Biochemist: Which surface of the conjugal transfer protein from Ligilactobacillus aviarius does this 72-residue minibinder cover?

The target, possibly one domain of the protein, is MLNNQSRKKGGYSLECTQKYVNPTGIFTYCGVMPEPVREYVDGKYTDRILANKVYVMQDTPDSKQNPICVKVLQPNLQELQFGQKLTFDNLLACEFFSGNRKDVYFKADNLHLKEAK

The starting binder is DDERYRLRARQARSFVRGIEAADWSSNSKEFRDLADALRKLAEILESGKAGEVTDVTAGGKLFRFRLPRSSQ

A model of the two together, with the target as the first chain:
């Protein structure tokens, strides 16, 4: 019903995001080194990094943890430490349906470390 | 030192418990593989053999972990 409207806007929406996580809440970094997303030109990857994929977890009010992988549109991330708390700017999700599968993709403009002190 | 490794192993195992408790079906293989990787990482940490960069294979994928030194 509303999904057709979201697809015209590239599919990312706050409504979609809120099904899965609290987008303005705190997330915990799970320790996997960020995976760089490199520029792809003429059939080859260049050395230019456009984004980094980061695995994080969020506790919800229902006491369930929601693991997600977020494509952060920062080419240069500061060093992340195992278990560190962080937040995202403009965290958005989209749903992509392929056959009987639903894949959920997450992106954010930036991440910010929460000080533990 | 051994306390640093034990702390990080506990963190990894806590993440495994969180992933296994999650009812997240659309990417379930990816996150099961991540949980397996974190479990293997915890075992390496508990053995005291973890390097600053520790690579773990799970589900045919390579997961690379950077473990900060205690003084940093």
């Amino acid at each position: 019903m509303l999904n057709n409207q979201s697809r015209k806007k590239g599919g990312y929406s706050l409504e979609c995001t809120q099904k899965y996580v609290n987008p303005t809440g705190i997330f915990t970094y799970c320790g996997v080194m960020p995976e760089p997303v490199r520029e792809y030109v003429d059939g080859k990857y260049t050395d230019r990094i456009l984004a980094n994929k980061v695995y994080v977890m969020q506790d919800t009010p229902d006491s369930k943890q929601n693991p997600i992988c977020v494509k952060v549109l920062q080419p240069n991330l500061q060093e992340l430490q195992f278990g560190q708390k962080l937040t995202f700017d403009n965290l958005l999700a989209c749903e992509f349906f392929s056959g009987n599968r639903k894949d959920v993709y997450f992106k954010a403009d930036n991440l910010h470390l929460k000080e533990a002190k | 030192d051994d306390e640093r490794y034990r702390l990080r192993a506990r963190q990894a195992r806590s993440f495994v418990r969180g992933i296994e408790a999650a009812d997240w079906s659309s990417n379930s293989k990816e996150f099961r593989d991540l949980a397996d990787a974190l479990r293997k990482l915890a075992e390496i940490l508990e053995s005291g053999k973890a390097g600053e960069v520790t690579d773990v294979t799970a589900g045919g994928k390579l997961f690379r972990f950077r473990l900060p030194r205690s003084s940093q």

Structural biologist: It covers strands bearing the target's Tyr55, Met57 and Pro67, and loops spanning Cys30 to Met33 and Glu79 to Phe82. Every structure and outcome here is computed, and none is confirmed by experiment.

Biochemist: The binder's Arg8, in helix 1, grazes target Phe82. Would p.Arg8Met make a stronger or weaker candidate?

Structural biologist: Neither; it is predicted to be about equivalent. Methionine rests against Phe82 without evident benefit, so the starting design remains the baseline.

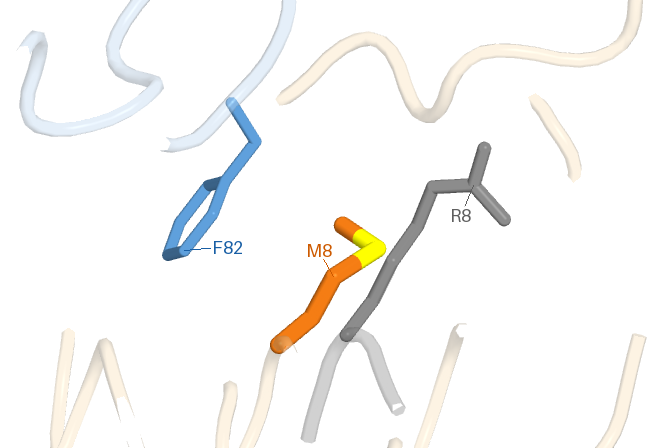
The p.Arg8Met site beside target Phe82, with the old side chain gray, the new one orange and target residues blue. In every panel, a dashed line is a polar contact in that particular model; the text counts only contacts that most of the models share.

Biochemist: Phe31, in binder helix 3, lies against target Tyr55, Pro67 and Ile68. Does p.Phe31Tyr leave binding better or worse?

Structural biologist: Worse, in the prediction. Tyrosine keeps Ile68 and hydrogen-bonds to the target's Cys69 backbone, but leaves Tyr55 and Pro67. Accommodating the hydroxyl probably costs more packing than the bond repays.

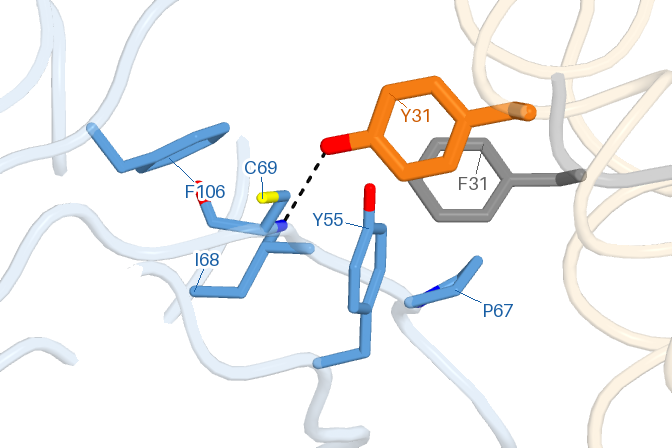
The p.Phe31Tyr site among target Tyr55, Pro67, Ile68 and Cys69.

Biochemist: Neighboring binder Glu30 touches and hydrogen-bonds to target Tyr55. Would swapping in p.Glu30Gln be an upgrade?

Structural biologist: No, a predicted downgrade. Glutamine removes the charge but keeps both interactions, so the contacts don't explain it.

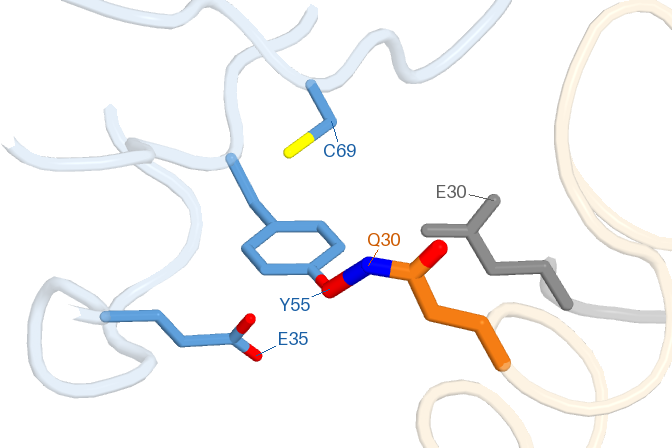
The p.Glu30Gln site with target Glu35, Tyr55 and Cys69.

Biochemist: Pro68, in a binder loop, leans on target Gln81. Quick check on p.Pro68Ser: gain, loss or wash?

Structural biologist: A wash, as modelled. Serine only brushes Gln81, suggesting that proline's contact contributes little.

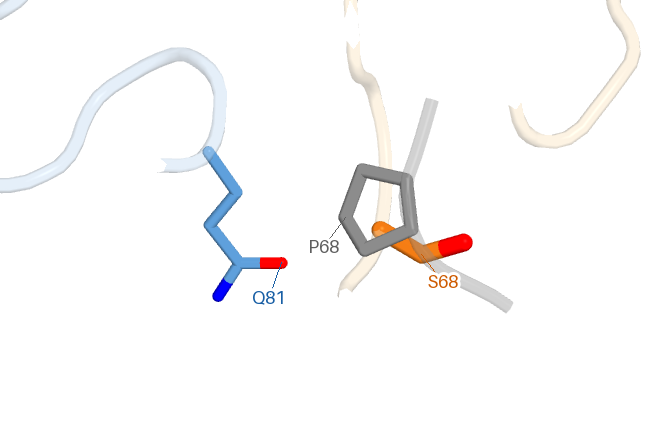
The p.Pro68Ser site beside target Gln81.

Biochemist: Ile19, in binder helix 1, meets target Pro67. Tell me what p.Ile19Gln does to affinity.

Structural biologist: It lowers predicted affinity sharply. Glutamine still reaches Pro67, but binder Ala22 loses that residue and binder Phe31 loses target Tyr55. A polar amide probably unsettles this hydrophobic cluster.

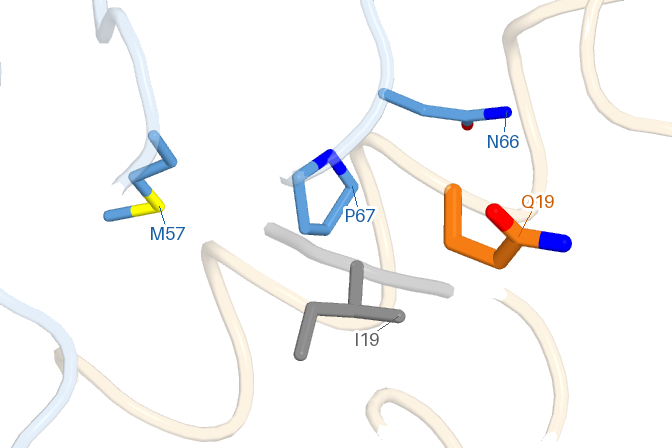
The p.Ile19Gln site with target Met57, Asn66 and Pro67.

Biochemist: Ser25, in binder helix 2, has no persistent target contact. Sort p.Ser25Ala: stronger binder, weaker binder or no change?

Structural biologist: A stronger binder by prediction, and the new baseline. Alanine only skims target Pro67, but binder Trp24 gains contact with target Asn66 and a hydrogen bond to the Pro67 backbone, while binder Ser14 bonds to target Gln65. Alanine favors helices and may help seat Trp24, although binder Glu30 loses its packing against target Tyr55.

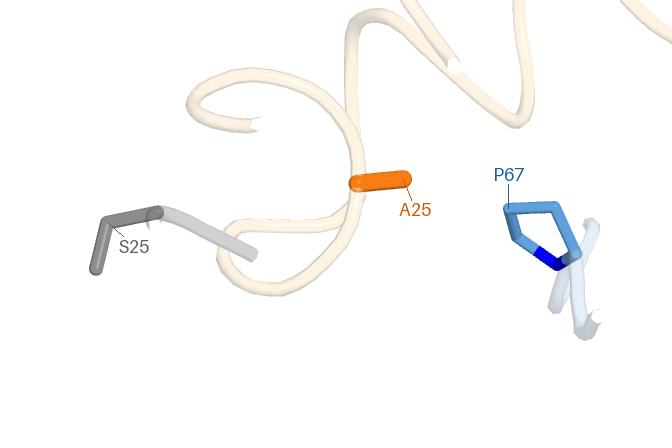
The p.Ser25Ala site near target Pro67, with the old binder laid onto the new pose.

Biochemist: Ala12, in binder helix 1, just reaches target Phe82. Would p.Ala12Lys be a stronger or weaker candidate?

Structural biologist: Far weaker, the prediction suggests. Lysine lies against Phe82, while binder Phe15 leaves target Thr28, Tyr29 and Phe82 and picks up Val56. The longer side chain seems to crowd Phe15 aside.

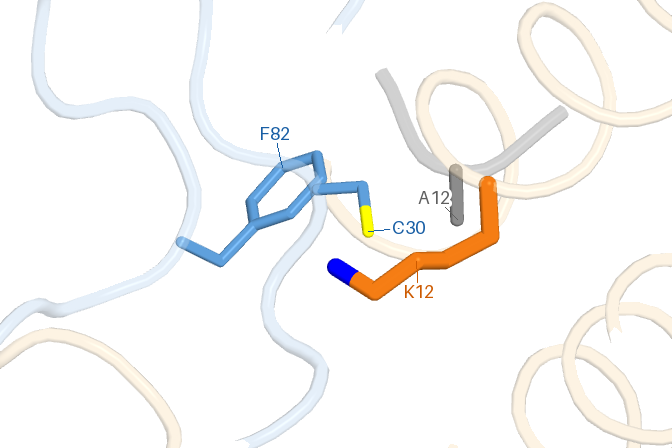
The p.Ala12Lys site with target Cys30 and Phe82.

Biochemist: In this baseline, binder Arg8 rests on target Phe82. Does p.Arg8Met leave binding better or worse here?

Structural biologist: Better, as computed, and it is carried forward. Methionine keeps the contact, and its uncharged side chain plausibly suits the aromatic ring. The same mutation is neutral in the earlier step, so its benefit apparently depends on p.Ser25Ala.

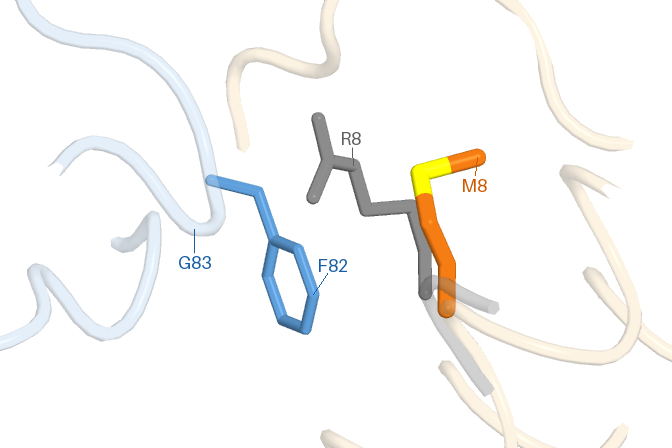
The p.Arg8Met site with target Phe82 and Gly83.

Biochemist: Trp24, in binder helix 2, contacts target Tyr20, Asn66 and Pro67, bonding to the Pro67 backbone. Suppose someone swaps in p.Trp24Phe. An upgrade?

Structural biologist: No, a modelled downgrade. Phenylalanine retains Tyr20 and Pro67 but loses Asn66 and the hydrogen bond, probably because it is smaller and lacks the indole NH.

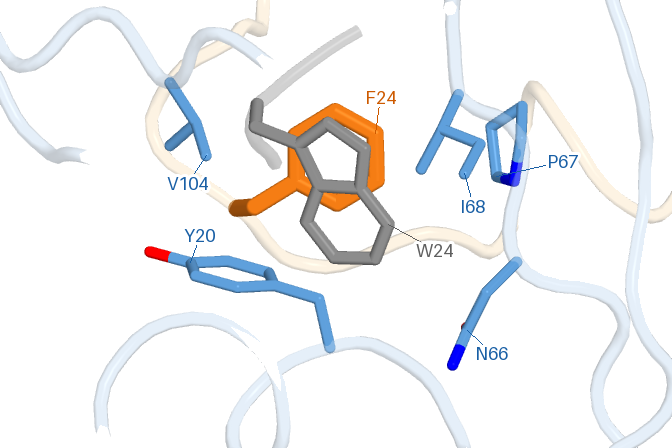
The p.Trp24Phe site among target Tyr20, Asn66 and Pro67.

Biochemist: Binder Pro68 still sits against target Gln81. Is p.Pro68Leu a gain, loss or wash?

Structural biologist: A predicted gain, and it joins the baseline. Leucine hardly meets Gln81, but binder Arg69 now lies against that residue and bonds to it through its own backbone. The loop may settle differently, though removing proline seems insufficient, since serine gives no gain on the earlier baseline.

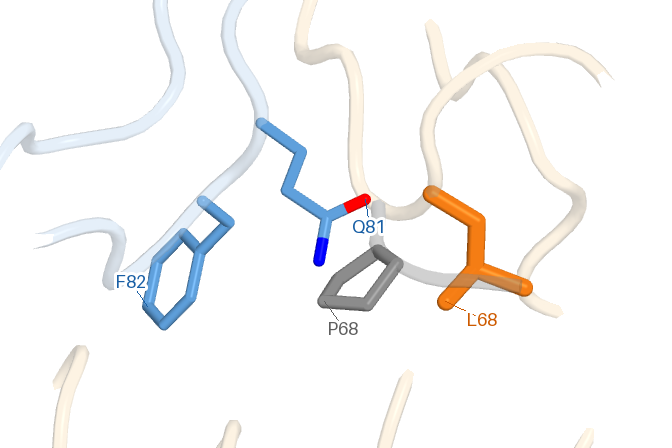
The p.Pro68Leu site beside target Gln81 and Phe82.

Biochemist: Arg66, in binder strand 2, makes backbone hydrogen bonds with target Gly31 and Phe82, touches Met33, Leu80 and Gln81, and forms a salt bridge with Glu79. What does p.Arg66Phe do to affinity?

Structural biologist: It is expected to lower it. The backbone bonds and Met33 contact survive, but the contacts with Glu79 through Gln81 disappear, salt bridge included. Arginine's reach and charge probably both matter.

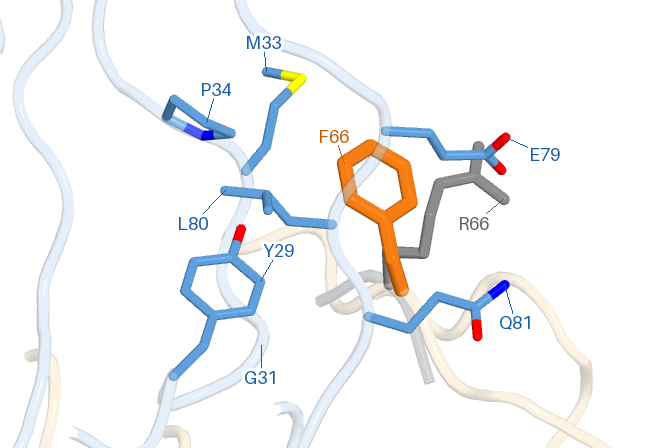
The p.Arg66Phe site with target Gly31, Met33, Glu79, Leu80 and Gln81.

Biochemist: Leu41, in binder helix 3, presses on target Phe82. Where does p.Leu41Tyr belong: stronger, weaker or no change?

Structural biologist: Much weaker, by prediction. Tyrosine still meets Phe82, but binder Phe15 loses target Gln65 and Phe82, and binder Ile19 loses target Met57. The bulky ring likely disturbs how helix 1 sits.

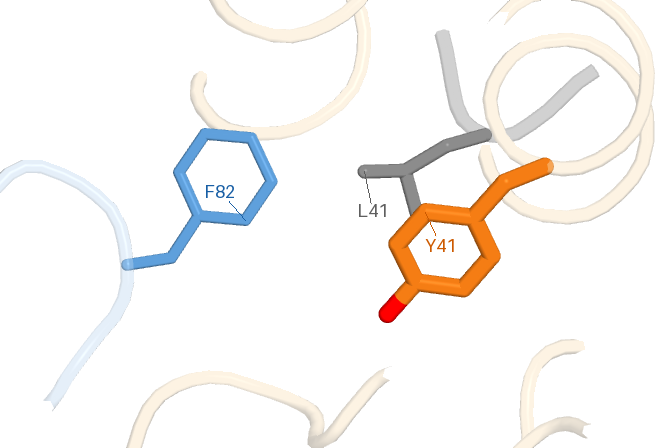
The p.Leu41Tyr site beside target Phe82.

Biochemist: Arg4, in binder helix 1, lightly brushes target Gln81. Would p.Arg4Tyr give a stronger or weaker candidate?

Structural biologist: A far weaker one, as modelled. Tyrosine finds no stable partner, binder Ile19 loses target Met57, and binder Val53 and Arg66 lose target Met33. Arginine's faint contact doesn't explain so large an effect.

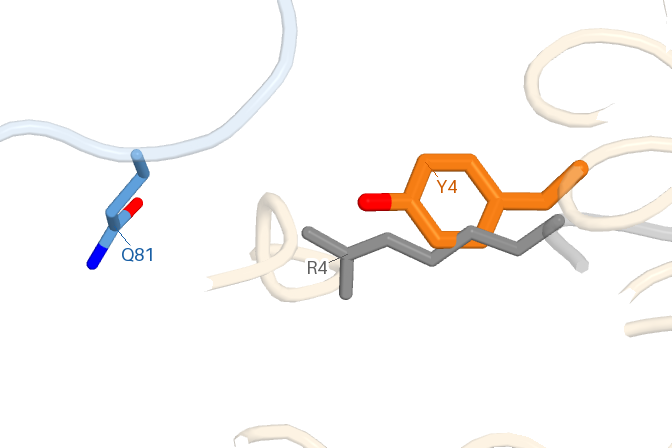
The p.Arg4Tyr site near target Gln81.

Biochemist: Phe65, in binder strand 2, covers target Gly31 and Val32. Tell me whether p.Phe65Tyr binds better or worse than the baseline.

Structural biologist: Far worse, in the prediction. Tyrosine keeps those contacts, but target Gln81 trades its backbone bond from binder Arg69 for one from binder Leu67 and loses binder Arg66. The hydroxyl may fit poorly in this nonpolar spot and shift the following loop.

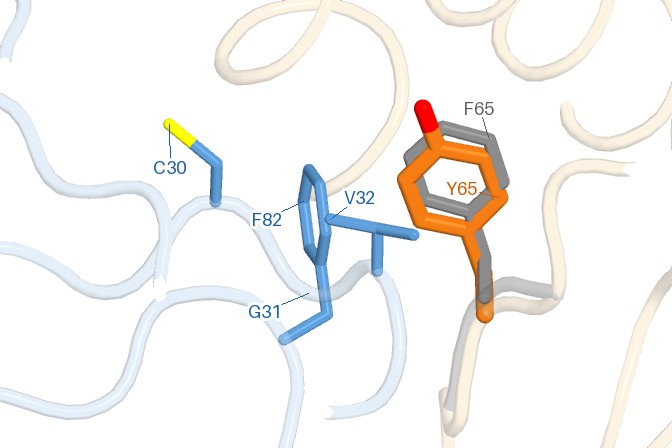
The p.Phe65Tyr site among target Cys30, Gly31, Val32 and Phe82.

Biochemist: The binder's loop residue Arg69 touches target Glu79 and Gln81, its backbone bonding to the latter. Would p.Arg69Met be an upgrade?

Structural biologist: No, more of a predicted wash, so arginine stays. Methionine preserves those interactions and adds target Leu80, suggesting that charge is dispensable here.

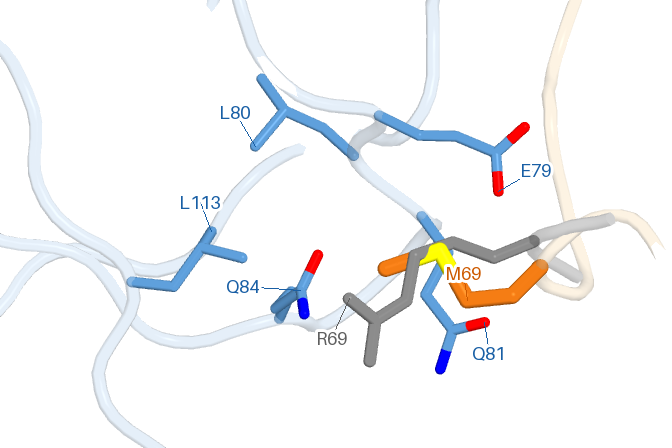
The p.Arg69Met site with target Glu79, Leu80 and Gln81.

Biochemist: Binder Ile19 now contacts target Met57 as well as Pro67. Quick check on p.Ile19Tyr: gain, loss or wash?

Structural biologist: A computed loss. Tyrosine keeps both partners, but binder Trp24 loses its bond to Pro67 and binder Phe15 loses target Gln65. Taken with glutamine, this suggests a need for a compact, nonpolar side chain.

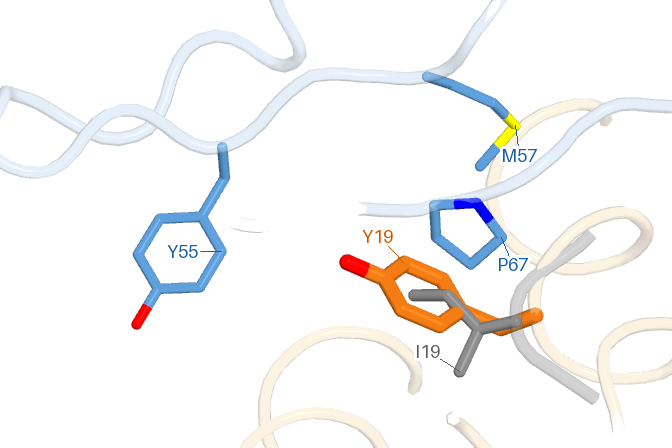
The p.Ile19Tyr site with target Tyr55, Met57 and Pro67.

Biochemist: Ser28, in a binder loop, grazes target Arg101. What does p.Ser28Gln do to affinity?

Structural biologist: It leaves predicted affinity about unchanged, and serine stays. Glutamine only skims target Lys102 and Asp103, while binder Trp24 exchanges target Asn66 and Pro67 for Val104. The contacts don't show why that exchange is tolerated.

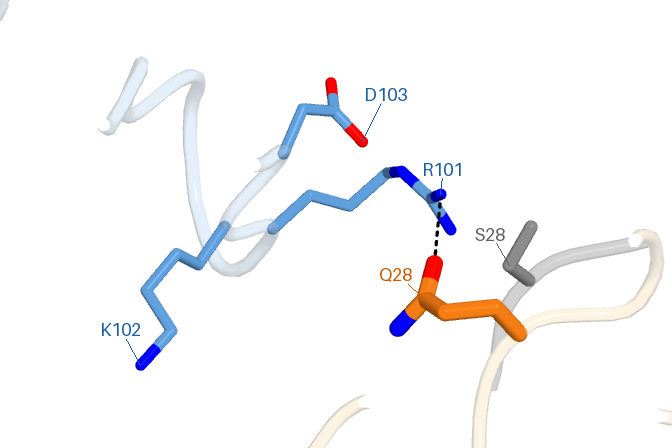
The p.Ser28Gln site near target Arg101, Lys102 and Asp103.

Biochemist: Binder Ala12 now nestles against target Phe82. Sort p.Ala12Trp: stronger, weaker or no change?

Structural biologist: A much weaker binder, as predicted. Tryptophan touches Phe82 and hydrogen-bonds to the target's Cys30 backbone, but binder Phe15 loses target Thr28, Gln65 and Phe82. As with lysine, added bulk appears to displace Phe15.

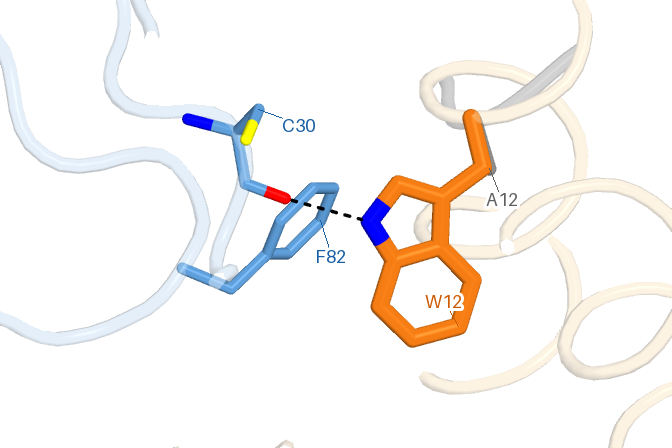
The p.Ala12Trp site with target Cys30 and Phe82.

Biochemist: Which design comes out best overall?

Structural biologist: The one carrying p.Arg8Met+p.Ser25Ala+p.Pro68Leu. It is predicted to bind far better than the start, with a confidently modelled interface.

Its sequence is DDERYRLMARQARSFVRGIEAADWASNSKEFRDLADALRKLAEILESGKAGEVTDVTAGGKLFRFRLLRSSQ

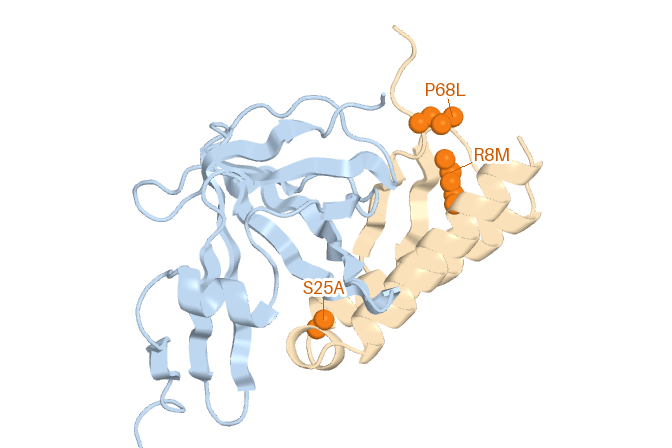
The whole final complex, with the target pale blue, the binder pale orange and side chains that differ from the start as orange spheres.

Biochemist: So what does this target want from a binder?

Structural biologist: The predictions favor a snug, largely nonpolar surround for target Phe82, including binder Met8, Phe15 and Leu41, with position 12 kept small. Around target Pro67 and Tyr55, they favor the binder's compact Ile19, the indole of Trp24, the plain ring of Phe31 and an acidic Glu30, with Ala25 in support.

Along target Gly31 to Met33, they favor backbone pairing through binder Arg64 and Arg66, with Phe65 between them and the Arg66 side chain reaching target Glu79. Leucine is preferred at binder position 68, while positions 28 and 69 tolerate the mutations tried.

They argue against bulk at binder position 12, glutamine at 19 or 30, phenylalanine at 24 or 66, and tyrosine at 4, 19, 31, 41 or 65. They also disfavor gaining a hydrogen bond at the expense of the packing around binder Phe15 or Phe31.